Student: The target is a bacterial DUF2442 domain-containing protein. Its site is a patch of strands and neighboring loops, and the binder is an antibody Fv.

Target sequence: MFYKIKNVNLLSEYNLLIEFQNNVKKIYDVKPLIEKYSSFKDLINIKGLFKQVKIDKGGYGISWNDNIDLSCNTLWNEGRLI

Starting design: VH: QVQLVQSGAEVKKPGASVKVSCKAFGYTFTKYFMHWVRQAPGQGLEWVGWIIIKVGYTNYAQKFQGRVTMTRDTSISTAYMELSRLRSDDTAVYYCARSLEGGSGMYSPGYWGQGTMVTVSS VL: DIQMTQSPSSVSASVGDRVTIACRASQSISNELNWYQQRPGKAPQLLIYAATNLQSGVPSRFSGSGSGTDFTLTINSLQPEDFATYYCQQSYYELVTFGGGTKLEIK

Predicted complex (target, then binder):
């Protein structure tokens, strides 16, 4: 798997700048998930939670807490190439 | 309230370089892209490039590749555009513009500076 | 690169008229089309983003429509302050492009 996550940076309006280990960069908009899934609504509703994003051990995903995460595969397939 | 304040007008000779500054107020500087757009007298808008302020990554229009450098200093909330090897057809007003919010907004110049006139004449 | 074609290049109209300006993209850009107003001697100002959304502070006489390749800016009941040049701009692709502009002149 050549798209483990190397870096995550916060952008405006619940967007993430993701850099993969192969040096590809993508922007991922979390807002559609916030609108669709009740667990993701906590990213808006809980002050400061969105900023707490971290890369999962091994680089195979990102998490905000035990209930809210995104896989490498989702970020790779659905992110907007820059 | 978002405000972008640009450096003053410049007069340059062909072959010189110019560096235009754009100081940001009223928002978190590192969360947005900064665009640079120019407009020659009587002409339309021409996109020069953008910089991702957070990380310093840049993308330039092909015609400026190799002559333009976009940078920023996050400690003073200021973006810069430097254009080298100036020629008379670089005479234009140069604008900085902050992106809109969100993923679709990153390629959208939303809030504009007042512009900086750069005149290149022998 | 994606090309943005505006028509007409200029239009003369009277106060109170309804004016439409067209913008065509050389390939689909979904709804990612912005409209700008530039009054003489001033910086451009964003009017409409994502084809149909009015930017804050923009009068409701401005509206946008379209998706894919064909987009329209409409000004209902033209006012003297609407004398300006209008630009479309695609925000779908990383290499940003503007239309050539449409100059709106008051008769």
């Amino acid at each position: 798997m050549f798209y483990k996550i190397k870096n995550v940076n916060l952008l405006s309006e619940y967007n993430l700048l993701i850099e993969f280990q192969n040096n590809v960069k993508k922007i991922y908009d979390v807002k559609p998930l916030i609108e669709k899934y009740s667990s993701f609504k906590d990213l808006i509703n809980i002050k400061g939670l969105f900023k707490q994003v971290k890369i999962d051990k091994g680089g195979y995903g990102i998490s905000w807490n035990d209930n809210i995460d995104l896989s490498c595969n989702t970020l790779w397939n659905e992110g907007r190439l820059i | 309230q978002v405000q972008l304040v640009q450096s003053g007008a410049e007069v340059k000779k062909p072959g010189a370089s110019v560096k235009v500054s754009c100081k940001a107020f009223g928002y978190t500087f590192t969360k947005y892209f900064m665009h640079w757009v120019r407009q020659a007298p009587g002409q339309g808008l021409e996109w020069v490039g953008w910089i991702i302020i957070k990380v310093g990554y840049t993308n330039y229009a092909q015609k400026f590749q190799g002559r333009v450098t976009m940078t920023r200093d996050t400690s003073i909330s200021t973006a810069y555009m430097e254009l080298s090897r100036l020629r008379s057809d670089d005479t234009a007003v140069y604008y900085c513009a902050r992106s809109l919010e969100g993923g679709s907004g990153m390629y959208s110049p939303g809030y504009w500076g007042q512009g900086t006139m750069v005149t290149v004449s022998s | 690169d994606i090309q943005m074609t505006q028509s007409p290049s200029s239009v003369s109209a009277s106060v109170g008229d309804r004016v439409t300006i067209a913008c065509r993209a050389s390939q689909s850009i979904s709804n990612e089309l912005n409209w700008y107003q530039q009054r003489p001697g001033k910086a451009p100002q964003l009017l409409i983003y994502a084809a149909t959304n009015l930017q804050s502070g923009v009068p409701s006489r401005f509206s946008g429509s379209g998706s894919g390749t064909d987009f329209t800016l409409t000004i209902n009941s033209l006012q003297p302050e609407d004398f300006a040049t209008y630009y479309c701009q695609q925000s779908y692709y990383e290499l940003v492009t503007f239309g050539g502009g449409t100059k709106l002149e008051i008769k």

How should I read the comparisons?

Tutor: The structures are computed, and every effect on binding is a prediction drawn from them, not a measurement. Each candidate is compared with the parent sequence, meaning the best design so far. H: and L: mark the binder's heavy and light chains, target residues have no prefix, and numbering is sequential along each chain.

Student: True or false: H:p.Lys31Ser and the parent sequence are predicted to bind about equally.

Tutor: False; the candidate is predicted to bind better and becomes the parent sequence. In CDR-H1, both residues rest against Ser12 and share a backbone-to-backbone hydrogen bond with it. Lysine's long, charged side chain seems unnecessary, though the contacts don't explain the gain.

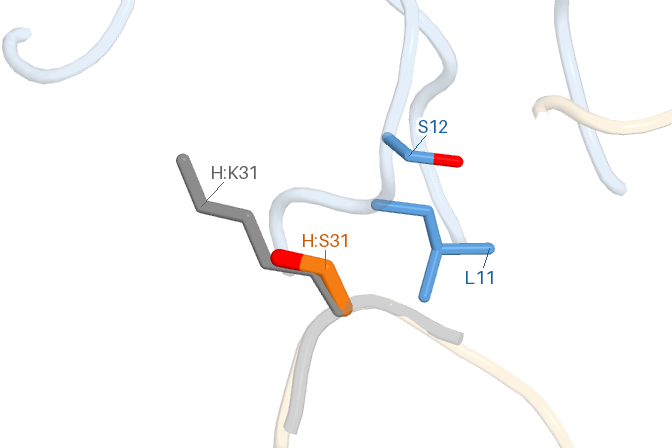
H:p.Lys31Ser beside Leu11 and Ser12, with the old side chain gray, the new one orange and target residues blue. Dashes in these pictures mark polar contacts in a single prediction; the text counts only contacts that most of the models share.

Student: Weaker or stronger in the model: the binder with H:p.Tyr57Asn?

Tutor: Much weaker. H:Tyr57, in CDR-H2, hydrogen-bonds to Glu19 and lies against Lys25. With asparagine, the binder cannot be placed reliably, so there are no trustworthy new contacts to explain the drop.

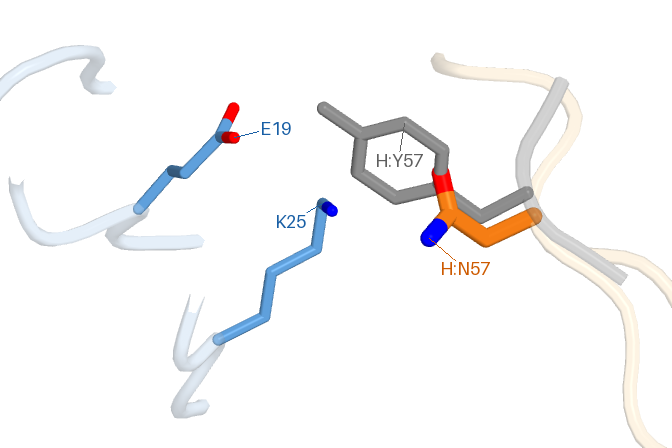
H:p.Tyr57Asn with target Glu19 and Lys25.

Student: Predict the consequence of H:p.Met106Tyr for target engagement.

Tutor: Probably weaker engagement. This CDR-H3 methionine sits against Ile27 and Arg80. Tyrosine keeps Ile27, leaves Arg80, touches Leu11 and Asn15, and hydrogen-bonds to Ser12. Meanwhile, the backbone hydrogen bonds from H:Gly102 to Ser12 and H:Gly103 to Asn15 disappear, suggesting that the rigid ring displaces the loop.

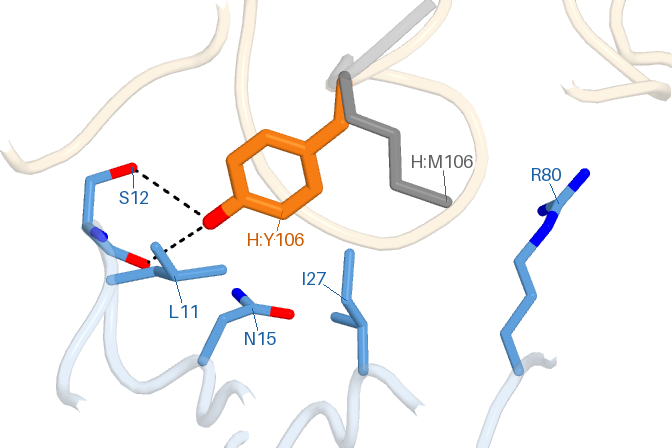
H:p.Met106Tyr among target Leu11, Ser12, Asn15, Ile27 and Arg80.

Student: Describe the change in predicted affinity from H:p.Glu101Tyr.

Tutor: Predicted affinity falls. Both residues at this CDR-H3 position contact Glu13, and H:Tyr107 gains contact with Arg80. Removing a negative charge beside Glu13 might sound helpful, but it isn't sufficient here, and the contacts leave the decline unexplained.

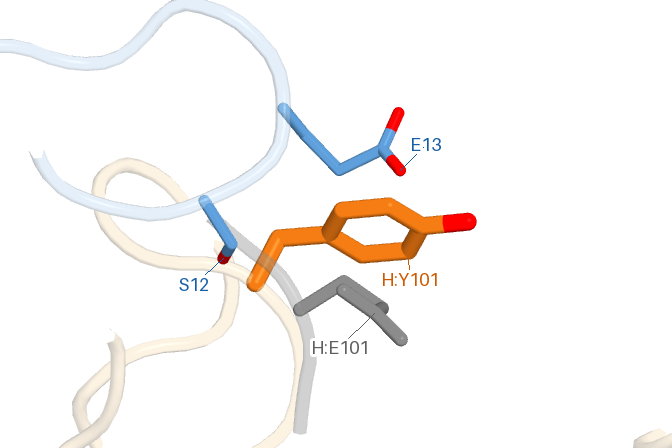
H:p.Glu101Tyr near target Ser12 and Glu13.

Student: Should I expect L:p.Glu32Asp to boost binding?

Tutor: No, expect a steep decline. L:Glu32, in CDR-L1, forms a salt bridge with Arg80, whereas the aspartate candidate yields no dependable model of the complex. Aspartate keeps the charge but is one carbon shorter, so reach may matter.

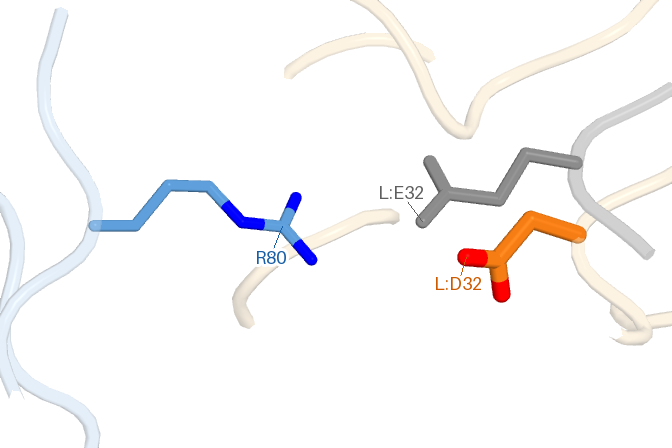
L:p.Glu32Asp with target Arg80.

Student: In your view, does H:p.Trp50Val make the modeled binder stick better?

Tutor: No, it makes predicted binding far worse. H:Trp50, in CDR-H2, has no consistent target contact in this parent sequence, yet with valine the binder's placement becomes uncertain. The large ring may support the surrounding loops.

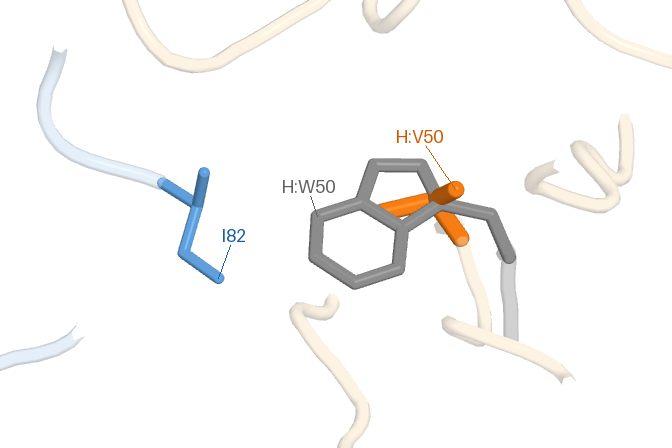
H:p.Trp50Val with target Ile82.

Student: Claim: H:p.Glu101Pro and the parent sequence bind about equally in the model. True or false?

Tutor: False; predicted binding improves, and the mutation joins the parent sequence. Proline contacts Glu13 as glutamate does. Since tyrosine also removes the charge and fares worse, the benefit may come from proline restricting the backbone of CDR-H3.

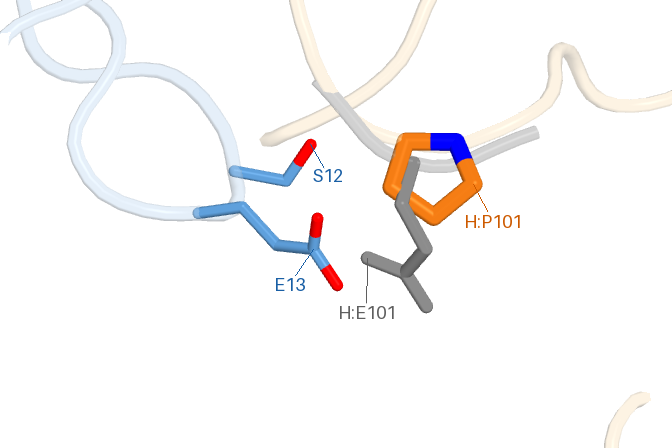
H:p.Glu101Pro near target Ser12 and Glu13.

Student: Is the binder with H:p.Lys54Val predicted to be weaker or stronger?

Tutor: Much stronger, by prediction, so this mutation is carried forward too. Both side chains touch Asn9 from CDR-H2, so the contacts alone don't account for the gain. A compact hydrophobic group may suit this strand surface better than a flexible, charged one that is costly to remove from water.

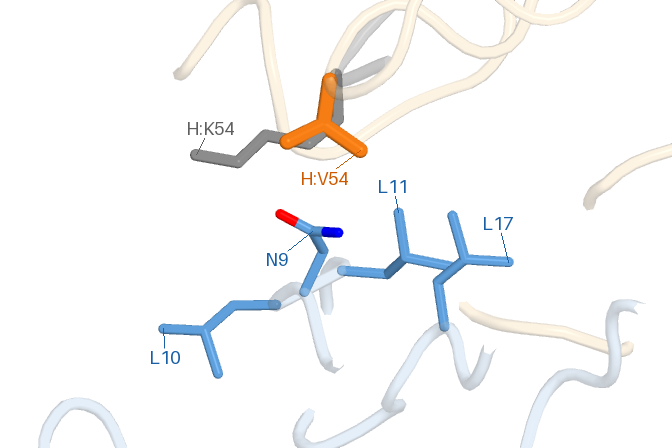
H:p.Lys54Val with target Asn9, Leu10, Leu11 and Leu17.

Student: What do you predict H:p.Ile52Leu does to target engagement?

Tutor: Probably no change, and the parent sequence stays. In CDR-H2, isoleucine meets Ile82, while leucine meets Leu17 instead. H:Trp50 also loses the contact it now has with Ile82, and H:Met106 loses Ile27. The new hydrophobic contact may offset those losses.

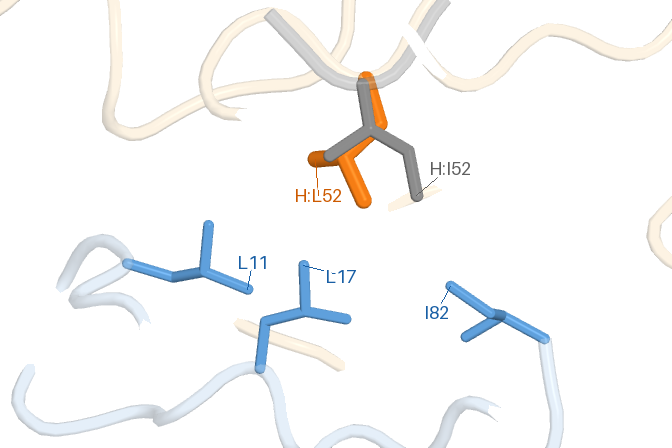
H:p.Ile52Leu among target Leu11, Leu17 and Ile82.

Student: How does predicted affinity change with H:p.Tyr57Phe?

Tutor: Predicted affinity holds steady, so tyrosine remains. Phenylalanine still lies against Lys25 but lacks the hydroxyl for a hydrogen bond to Glu19. That bond apparently adds little, perhaps because water can satisfy both partners.

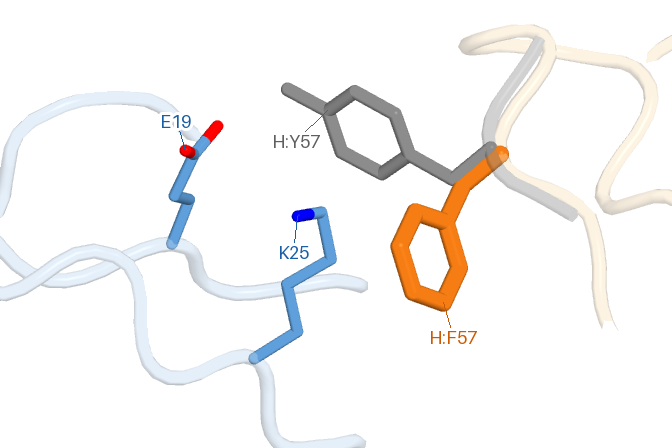
H:p.Tyr57Phe beside target Glu19 and Lys25.

Student: Should I expect a boost in binding from H:p.Trp50Met?

Tutor: No, expect a large decline. Tryptophan rests against Ile82, while methionine makes no lasting target contact, although H:Phe33 picks up Leu11. Together with the valine result, this suggests that hydrophobicity alone cannot replace the broad aromatic ring.

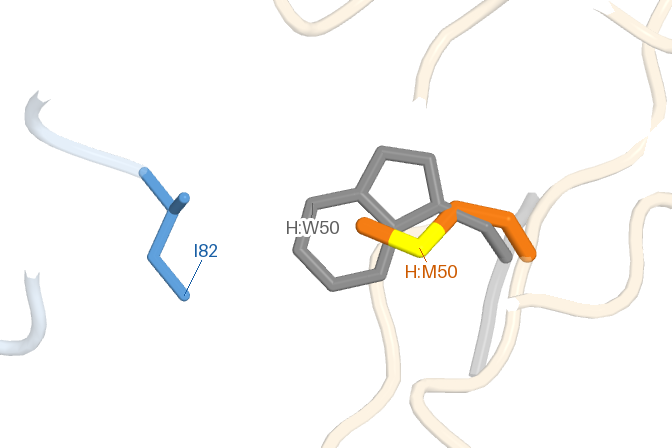
H:p.Trp50Met with target Ile82.

Student: Continuing through the panel, does H:p.Pro101Tyr make the binder stick better in the model?

Tutor: No, it makes predicted binding worse. Either residue contacts Glu13. Tyrosine now trails both glutamate and proline, which may mean that loop shape matters more here than side-chain bulk.

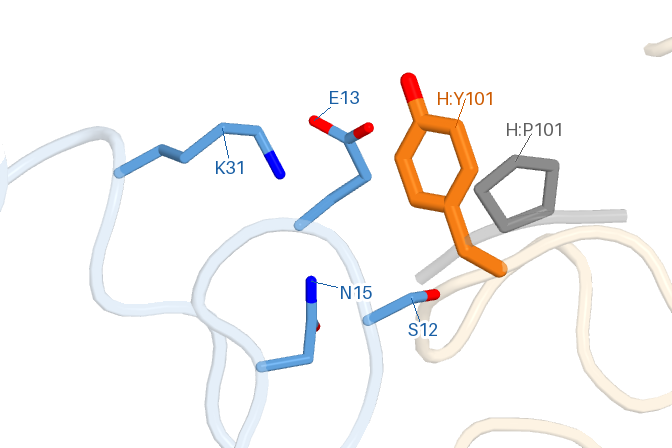
H:p.Pro101Tyr with target Ser12, Glu13, Asn15 and Lys31.

Student: True or false: H:p.Tyr57Asp roughly matches the parent sequence in predicted binding.

Tutor: True, so the parent sequence is unchanged. Aspartate trades the Glu19 hydrogen bond and the ring's packing against Lys25 for a salt bridge with that lysine. The exchange appears about even.

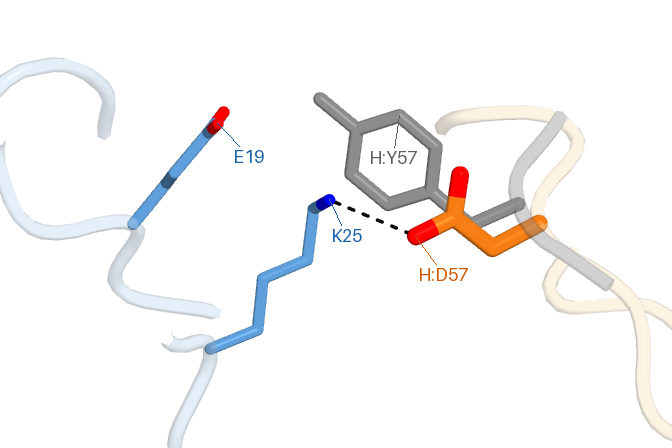
H:p.Tyr57Asp near target Glu19 and Lys25.

Student: Weaker or stronger, as modeled: the binder with H:p.Val55Tyr?

Tutor: Far weaker. This CDR-H2 valine sits against Leu17. Tyrosine keeps that contact, reaches Lys25 and hydrogen-bonds to Glu19, so extra contacts don't guarantee improvement. Its bulk may crowd a spot suited to a small side chain.

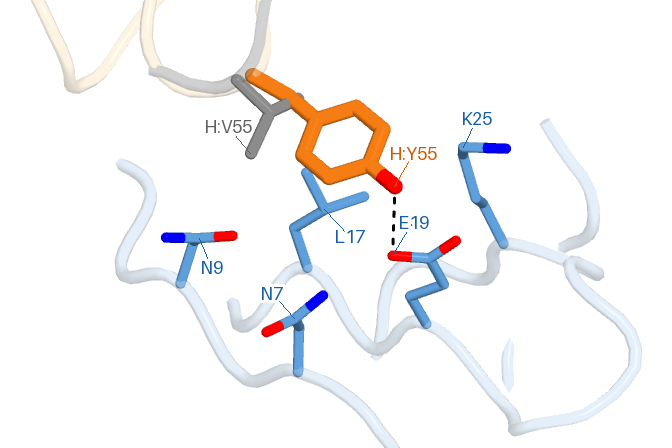
H:p.Val55Tyr among target Asn7, Asn9, Leu17, Glu19 and Lys25.

Student: Predict how H:p.Tyr57Thr affects target engagement.

Tutor: Probably no change, and tyrosine stays. Threonine loses the Glu19 bond and only grazes Lys25. With phenylalanine and aspartate also tolerated, neither the ring nor that bond seems essential, leaving asparagine's poor result unexplained.

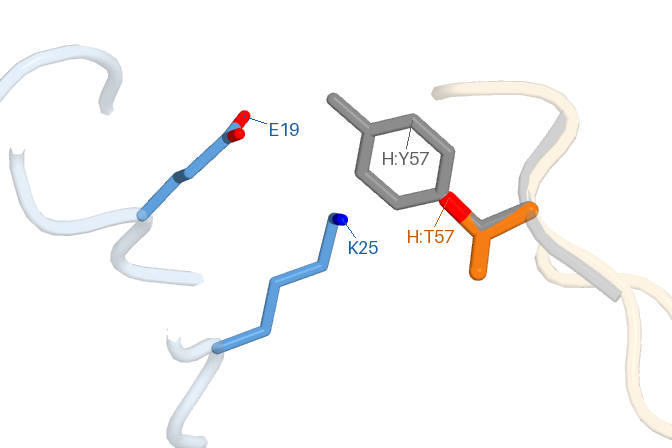
H:p.Tyr57Thr with target Glu19 and Lys25.

Student: Which design ranks best overall?

Tutor: The one carrying H:p.Lys31Ser + H:p.Lys54Val + H:p.Glu101Pro. It is predicted to bind far better than the starting design, and its interface is modeled with confidence.

Its sequence: VH: QVQLVQSGAEVKKPGASVKVSCKAFGYTFTSYFMHWVRQAPGQGLEWVGWIIIVVGYTNYAQKFQGRVTMTRDTSISTAYMELSRLRSDDTAVYYCARSLPGGSGMYSPGYWGQGTMVTVSS VL: DIQMTQSPSSVSASVGDRVTIACRASQSISNELNWYQQRPGKAPQLLIYAATNLQSGVPSRFSGSGSGTDFTLTINSLQPEDFATYYCQQSYYELVTFGGGTKLEIK

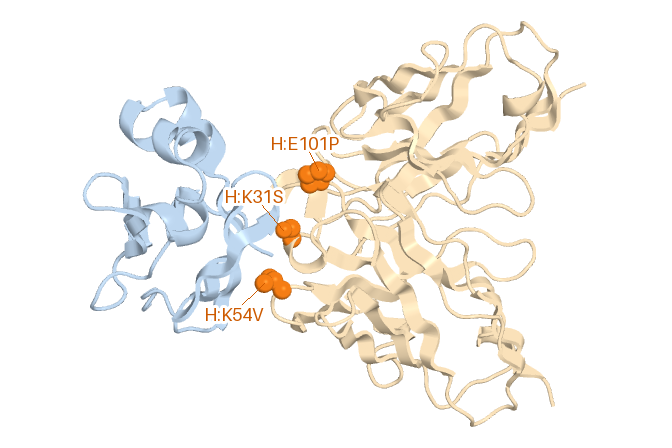
The whole complex, with the target pale blue, the binder pale orange and the side chains of H:Ser31, H:Val54 and H:Pro101 as orange spheres.

Student: What does this target want from a binder?

Tutor: The predictions favor hydrophobic packing surrounded by polar anchors. H:Phe33 and H:Met106 cover Ile27, H:Trp50 and H:Ile52 meet Ile82, and the compact H:Val54 and H:Val55 sit against Asn9 and Leu17, respectively.

Around them, the backbones of H:Ser31 and H:Gly102 hydrogen-bond to Ser12, and that of H:Gly103 to Asn15. Arg80 takes a salt bridge from L:Glu32 and backbone hydrogen bonds from L:Ser91 and L:Tyr92. Proline is preferred at H:101, beside Glu13. There is latitude at H:52, which accepts leucine, and at H:57, which accepts phenylalanine, aspartate or threonine, though not asparagine.

The predictions argue against lysine at H:31 or H:54, shrinking H:Trp50, shortening L:Glu32, and placing a bulky tyrosine at H:55, H:101 or H:106, even when it adds contacts.